# Nanobody variants against a carrier domain-containing protein

## The starting design and its target

The starting design was a 119-residue nanobody (VHH) that had no well-defined modelled position on its target, a carrier domain-containing protein. All structures and binding outcomes here were predicted by computation, and none was measured.

Target sequence: MNNAEKLKELVLDVLLIDDDQYHVDLNRADVSTWDSLGVVALAVGVHETFDHHMTPDEAVAVQSVRDIVSYLESKGLTFEES

Starting nanobody: EVQLVESGGGLVQAGGSLRLSCAASGFLGDFAAAGWYRQAPGKQRVVVASISMVDTITYANSVKGRFTISRDNAKNTVYLQMNSLKPEDTAVYYCARADKIRGRYVRSWGQGTQVTVSS

Folding the sequences together gives this model.
Amino acid sequence: MNNAEKLKELVLDVLLIDDDQYHVDLNRADVSTWDSLGVVALAVGVHETFDHHMTPDEAVAVQSVRDIVSYLESKGLTFEES
Amino acid sequence: EVQLVESGGGLVQAGGSLRLSCAASGFLGDFAAAGWYRQAPGKQRVVVASISMVDTITYANSVKGRFTISRDNAKNTVYLQMNSLKPEDTAVYYCARADKIRGRYVRSWGQGTQVTVSS
């Protein structure tokens, strides 16, 4: 499973959303479960899935799924998006 | 089912301190994160602090430097140490907890504890 697929599965699970709601530009403002607790839970999931620990500043800076992609790319991961 | 019980609220004078506790019981999964929220009369519930299983912590700007969130995994309890309290901190404080149960994230809320800060 590639990194984009791993991230999608993580986001669906943590935010409790359906497959048809997911897209890479999905924004925190449009997802009620993506509040401060959701932000922290996603940071936990990123650590479990990709072995990178987000600092508090990095976690709160995330506003969209694309921001998580950018963070992980900055750590050397490659994402292929379909 | 996860049950959360908040305690430690009460009446305190401005400048005072309180320590809130949020004890989790029931059928717990793997702890992922917890947060403290507050709701002042006539206002929306807002988050003031959160903590993850790897101790990633966030605070609202209005409480930064005054409030400290912590946890005790052996007791399944999350704490909020509130120092230098102001009348603006008056609210019902709720804890929330996110657990991973059988591969799914589940959110639970407490019933709330009243904090009143007099001038």

Residues are numbered sequentially along each chain, not by an antibody scheme. Each trial was built on the running best and compared with it.

## CDR3 and CDR2

Trial 1 changed alanine 98 to lysine in the nanobody's CDR3, where no starting contacts could be assigned. The calculation disfavored the mutation. The variant also lacked a reliable placement, so contacts could not explain the result.

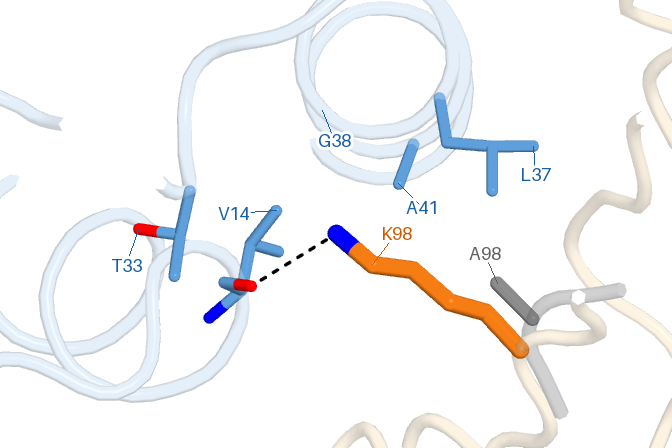
Alanine 98 to lysine, with the old side chain in gray, the new one in orange, and target residues including Val14, Leu37 and Ala41 in blue. The close-ups each come from a single predicted structure, whose polar contacts are dashed; only those that persist from model to model count as bonds in the text.

Trial 2 changed isoleucine 57 to arginine, at a CDR2 position with no established partner. This was predicted to be neutral and was not kept. Arg57 made no consistent contact with the target, which may be why the added charge mattered little.

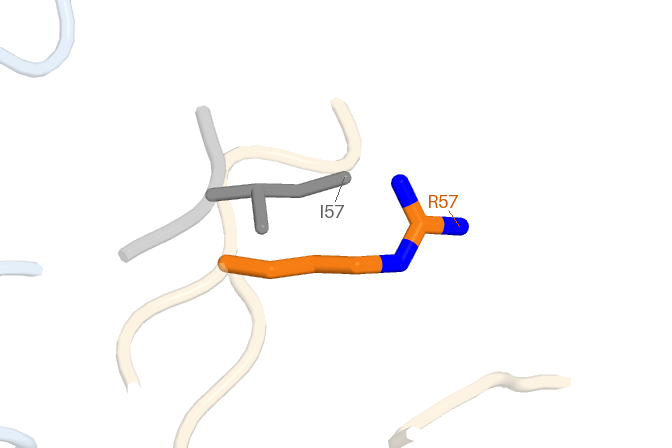
Isoleucine 57 to arginine, with no target residue near enough to be drawn.

In trial 3, the mutation was tyrosine 105 to serine in CDR3; the ring's contacts were undefined. The change was predicted to be deleterious. The complex remained uncertain, so any role for the lost aromatic surface was conjecture.

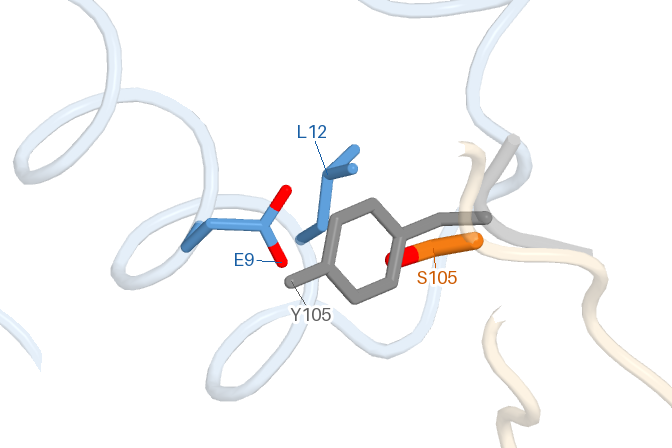
Tyrosine 105 to serine near target Glu9 and Leu12, with the old binder laid onto the new pose.

Trial 4 took the same tyrosine 105 to leucine. It too was disfavored by the calculation, again without a dependable pose. Together with serine, this suggested that neither a small hydroxyl-bearing residue nor an aliphatic one could stand in for tyrosine.

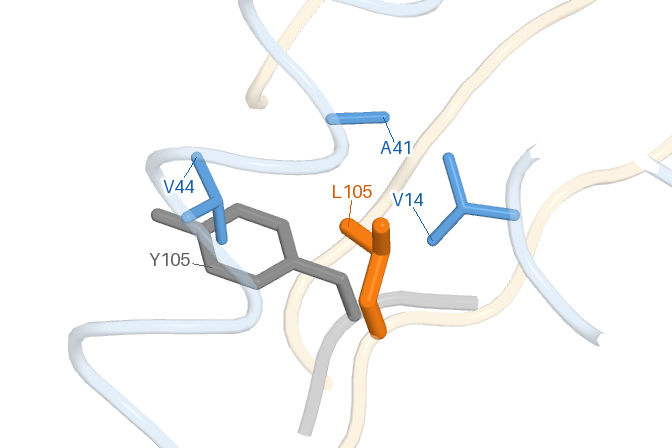
Tyrosine 105 to leucine near target Val14, Ala41 and Val44, with the old binder laid onto the new pose.

Trial 5 changed serine 52 to tryptophan in CDR2, where the serine had no assignable contacts. The calculation disfavored it, leaving the starting design as the running best. The indole may have been too bulky, but there was no settled complex in which to check.

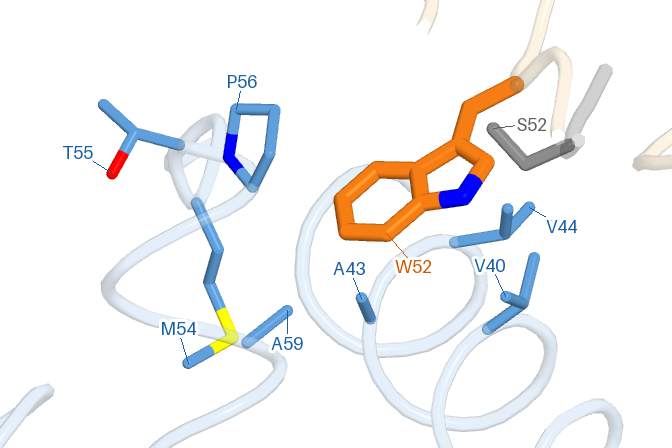
Serine 52 to tryptophan, with target residues including Val40, Ala43, Val44 and Pro56.

Trial 6 changed the neighboring methionine 53 to serine; the methionine's partners were likewise unknown. The mutation was predicted to be strongly beneficial, and the variant became the running best. The nanobody now had a defined position, with Ser53 just grazing target Val44. So slight a contact suggested that the gain came from removing an obstructive side chain.

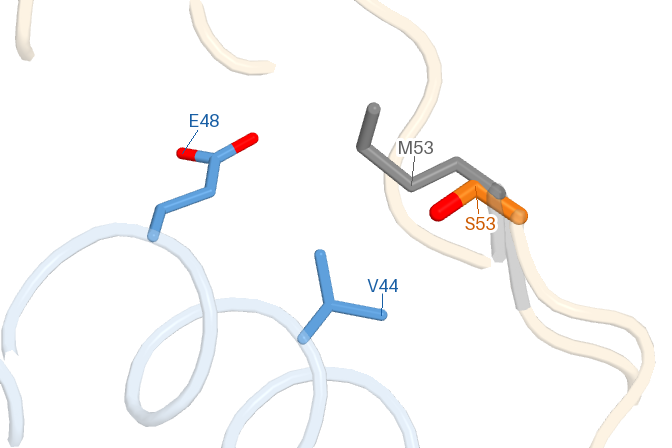
Methionine 53 to serine beside target Val44 and Glu48.

## Around target Leu37 and the polar side chains

Trial 7 combined alanine 34 to tryptophan in CDR1 with arginine 107 to lysine in CDR3. Ala34 had brushed target Leu37. Arg107 had lain against that leucine, formed a salt bridge with target Asp35 and hydrogen-bonded to the backbone of target Thr33. The pair was strongly disfavored by the calculation, and the defined pose was lost. Tryptophan may have crowded the leucine, or lysine may have failed to reproduce arginine's hydrogen bonding; the two effects were not separated.

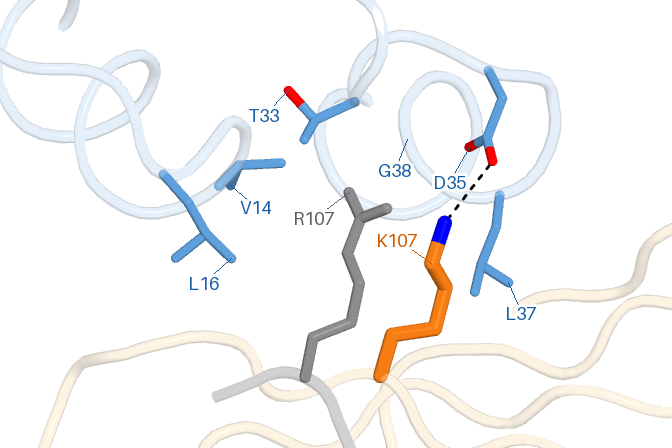
Arginine 107 to lysine, with target residues including Leu16, Thr33, Asp35 and Leu37.

Trial 8 made two CDR3 mutations, lysine 100 to threonine and arginine 104 to histidine. Lys100 had formed a salt bridge with target Glu48, and Arg104 had both touched and ion-paired with target Asp13. The combination was predicted to be highly deleterious, and the variant could not be placed reliably. Removing positive charges opposite acidic residues was a plausible cause, though neither mutation could be blamed alone.

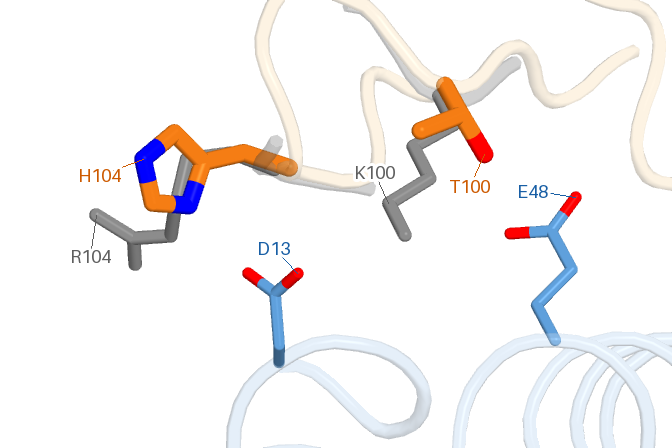
Lysine 100 to threonine and arginine 104 to histidine with target Asp13 and Glu48, the variant laid onto the earlier design's pose.

Trial 9 changed valine 54 to glutamate in CDR2, where the valine had rested against target His53. The calculation favored this mutation, and it joined Ser53 in the running best. Glu54 lay against target Val44 and His47 and hydrogen-bonded to target His47 and His53. Its longer reach and carboxylate probably suited the histidines, to which a valine side chain could offer no hydrogen bond.

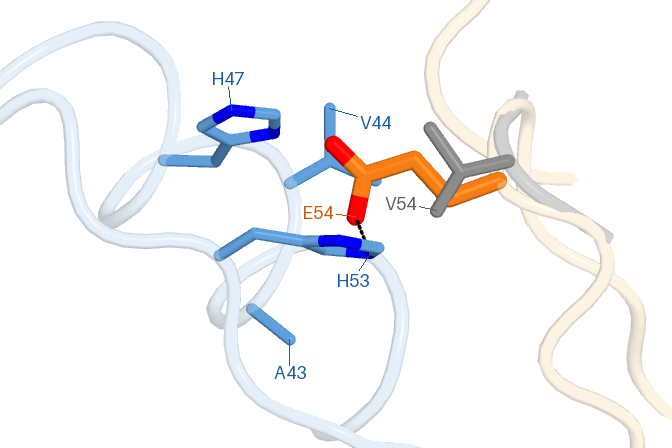
Valine 54 to glutamate among target Ala43, Val44, His47 and His53.

Trial 10 paired lysine 100 to arginine with tyrosine 105 to phenylalanine. Lys100 had leaned on target Glu48 in a salt bridge. Tyr105 had covered target Leu10, Asp13 and Val14, with a backbone hydrogen bond to Asp13 and a further hydrogen bond to Glu48. The pair was predicted to be deleterious. Arg100 preserved the lysine's interactions, while Phe105 added target Gly45 and kept everything except the bond to Glu48. The missing hydroxyl was a reasonable suspect, consistent with the leucine and serine variants, but arginine may also have contributed.

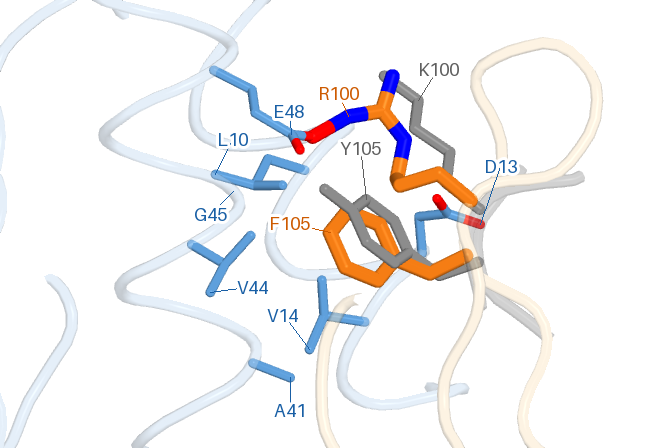
Lysine 100 to arginine and tyrosine 105 to phenylalanine, with target residues including Asp13, Val14, Gly45 and Glu48.

## The helical face around target Val40

Trial 11 changed glycine 35 to aspartate in CDR1 and serine 52 to phenylalanine in CDR2. The glycine had made marginal contact with target Leu37, and the serine had sat against target Val40. The calculation strongly disfavored the variant, which had no settled orientation. A charge beside leucine or a ring in a tight space could each have disrupted the fit.

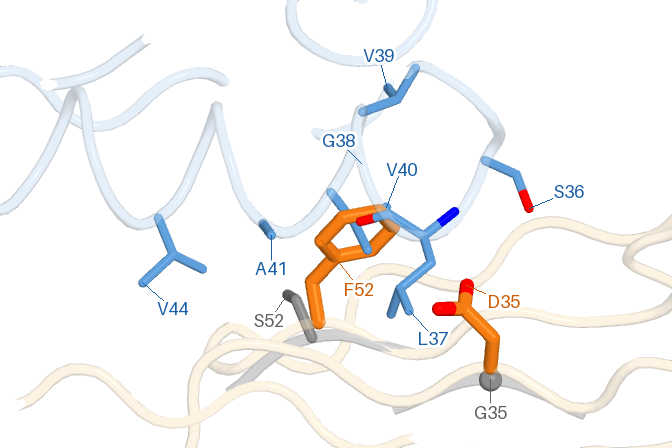
Glycine 35 to aspartate and serine 52 to phenylalanine near target Leu37, Val40 and their neighbors, the variant laid onto the earlier design's pose.

In trial 12, the mutation was threonine 56 to tyrosine in CDR2. The threonine had touched target Val40 and Pro56. This change was predicted to be deleterious. Tyr56 met target Val40, Ala43 and His53, hydrogen-bonding to that histidine and to the backbone of target Met54, but no longer touched the proline. The new bonds apparently did not make up for a rigid ring's poorer fit.

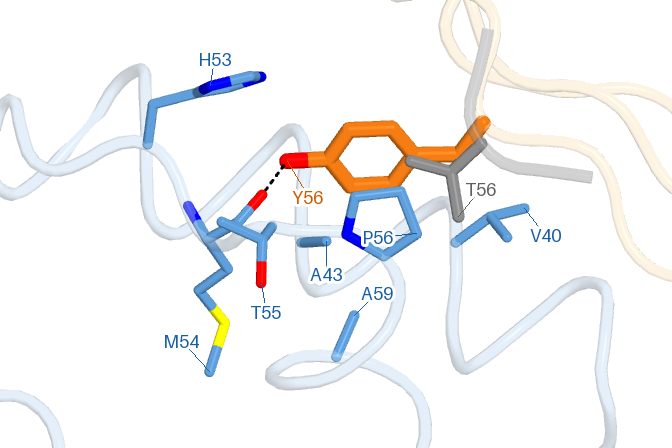
Threonine 56 to tyrosine, with target residues including Val40, His53, Met54 and Pro56.

Trial 13 combined threonine 56 to methionine with threonine 58 to leucine. Thr56 had contacted target Val40 and Pro56, while Thr58 had touched and hydrogen-bonded to target Ser36. The pair was favored by the calculation, and both mutations were carried forward. Met56 kept the old partners and added target Ala43 and Ala59. Leu58 gave up the hydrogen bond but nestled against target Ser36, Val39, Val40 and Val60. Elsewhere, nanobody Lys100 lost its close packing with target Glu48 while keeping the salt bridge. Fuller coverage of a nonpolar patch probably explained the gain, although each mutation's share was unknown.

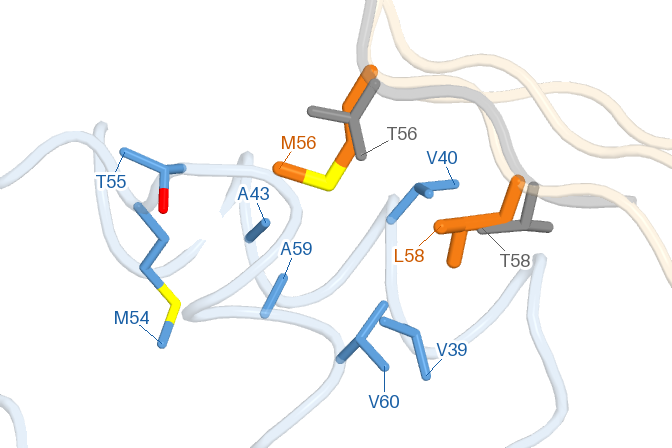
Threonine 56 to methionine and threonine 58 to leucine, with target residues including Val39, Val40, Ala43, Ala59 and Val60.

Trial 14 changed methionine 56 to tryptophan, replacing the side chain that spanned target Val40, Ala43, Pro56 and Ala59. The calculation disfavored it. Trp56 lost Val40, retained the others and added target Met54 and Thr55. Nanobody Lys100 and Tyr105 regained packing against target Glu48 and Leu10, respectively, but nanobody Asp30 came near the like-charged Glu48. The large ring may have shifted the binder into a less suitable position.

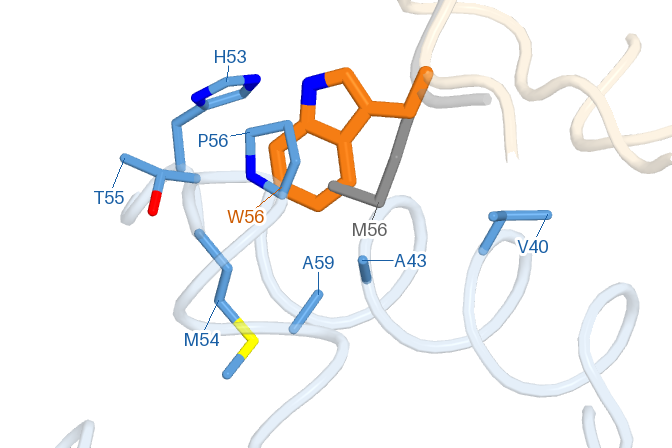
Methionine 56 to tryptophan, with target residues including Val40, Met54, Thr55 and Pro56.

## Target Ser36 and the adjoining surface

Trial 15 paired serine 50 to tyrosine in CDR2 with lysine 100 to histidine. Ser50 had sat against target Ser36, hydrogen-bonding to its backbone and side chain, and Lys100 had ion-paired with target Glu48. The result was predicted to be highly deleterious, with no trustworthy placement of the nanobody. Crowding at Ser36, loss of the salt bridge, or both could have been responsible.

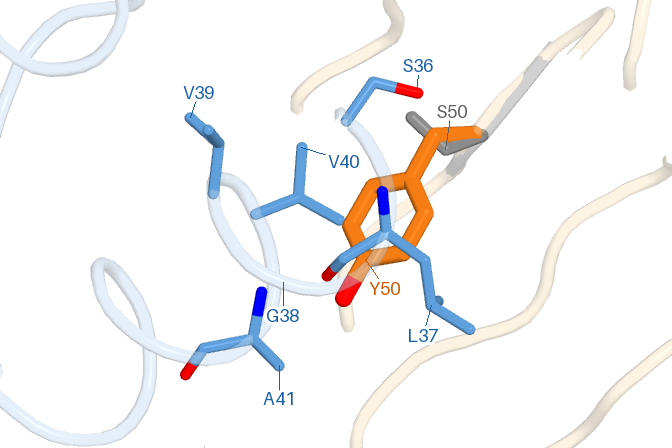
Serine 50 to tyrosine beside target Ser36 through Ala41, the variant laid onto the earlier design's pose.

Trial 16 changed methionine 56 to glutamine, again at the contact with target Val40, Ala43, Pro56 and Ala59. This mutation was disfavored by the calculation. Gln56 hydrogen-bonded to the backbone of target Met54 but kept only the proline among the former partners, while nanobody Ser50 gained contact with target Leu37. Glutamine is close to methionine in length, so its polar amide was probably the mismatch.

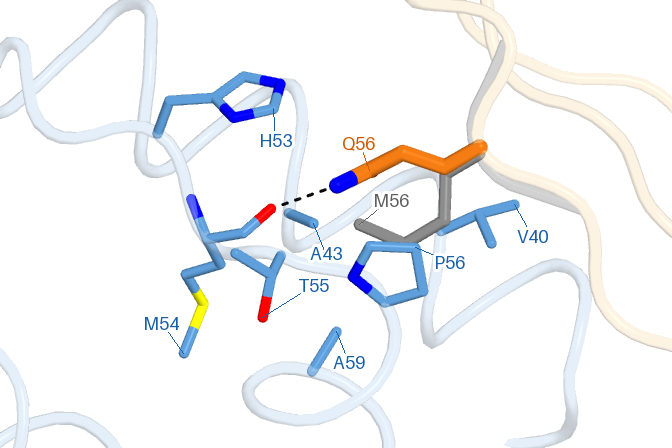
Methionine 56 to glutamine, with target residues including Val40, Ala43, Met54 and Pro56.

Trial 17 changed serine 50 to tyrosine alone, replacing the residue hydrogen-bonded to target Ser36. The calculation strongly disfavored it. Tyr50 lay against target Ser36 and Leu37 without those bonds. Nanobody Tyr37 lost its packing against target Asp35 and Leu37, and nanobody Ala33 moved from target Ala41 to Val40. Nanobody Ala98 and Tyr105 picked up target Leu37 and Ala41, respectively. The ring seemed to have displaced its surroundings, and it sufficed for a large predicted penalty without the histidine of trial 15.

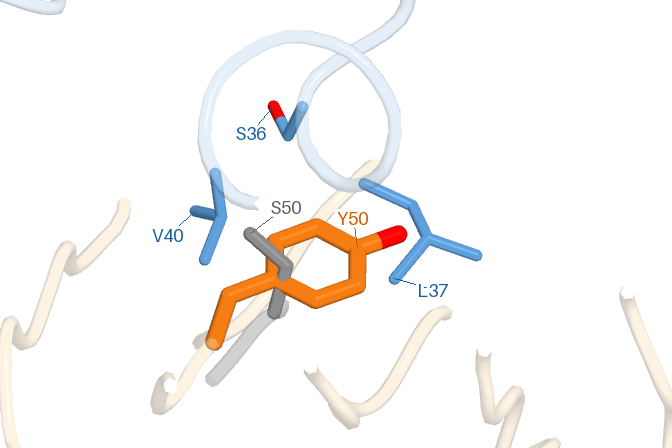
Serine 50 to tyrosine with target Ser36, Leu37 and Val40.

Trial 18 changed serine 52 to threonine, adding a methyl group to a residue that rested on target Val40. The mutation was predicted to be strongly deleterious. Thr52 reached target Val44 as well as Val40, but nanobody Ser50 lost its hydrogen bonds to target Ser36, and framework Val47 slid from target Asp35 to Ser36. In keeping with the tryptophan and phenylalanine variants, position 52 appeared to have no room for more than serine.

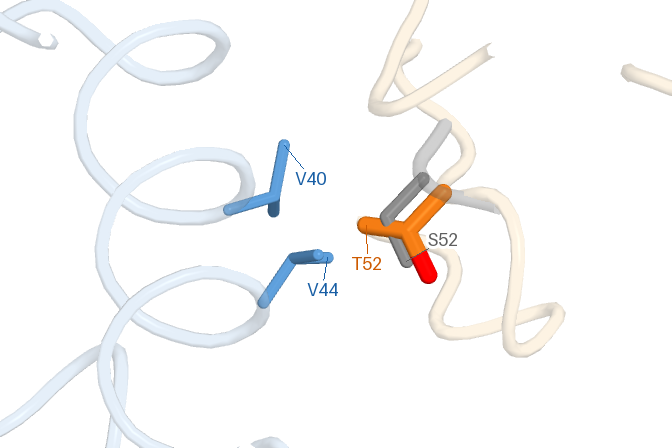
Serine 52 to threonine against target Val40 and Val44.

## The whole interface

The best design overall came from trial 13. It carried methionine 53 to serine, valine 54 to glutamate, threonine 56 to methionine and threonine 58 to leucine, all in CDR2. The calculation strongly favored it over the start, and its interface was predicted with confidence.

Final nanobody: EVQLVESGGGLVQAGGSLRLSCAASGFLGDFAAAGWYRQAPGKQRVVVASISSEDMILYANSVKGRFTISRDNAKNTVYLQMNSLKPEDTAVYYCARADKIRGRYVRSWGQGTQVTVSS

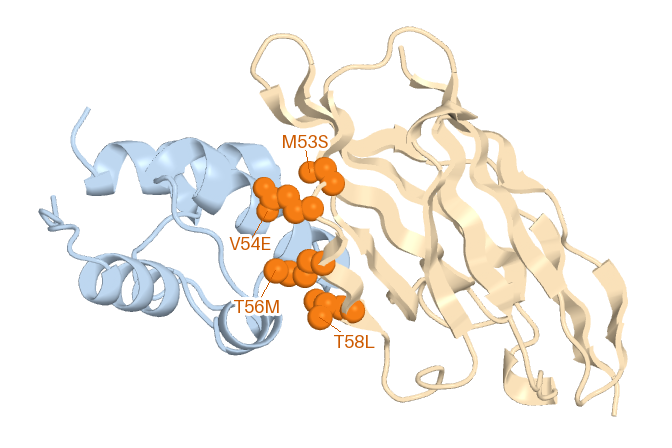
The final complex, with the target in pale blue, the binder in pale orange and the side chains that differ from the start as orange spheres.

The predictions favored small CDR2 residues against the target helix: Ser50 hydrogen-bonding to target Ser36, Ser52 on target Val40, and serine rather than methionine at position 53. Beside them, they favored Glu54 for target His47 and His53, and the nonaromatic, hydrophobic pair Met56 and Leu58 for the patch formed by target Val39, Val40, Ala43, Pro56, Ala59 and Val60.

In CDR3, the favored design kept Lys100 and Tyr105 bonded to target Glu48, the tyrosine also covering target Asp13 and Val14, and Arg107 against target Leu16, Thr33 and Leu37. The evidence for Lys100 and Arg107 came only from paired mutations. Nanobody Ala33 met target Ala41, and framework Tyr37 and Val47 completed the contact around target Asp35.

The predictions argued against added bulk at binder positions 50 and 52, aromatic rings or glutamine at 56, replacement of Tyr105 and, less certainly, removal of CDR3's positive charges. A new hydrogen bond or contact was often not enough when it came at the expense of the surrounding fit.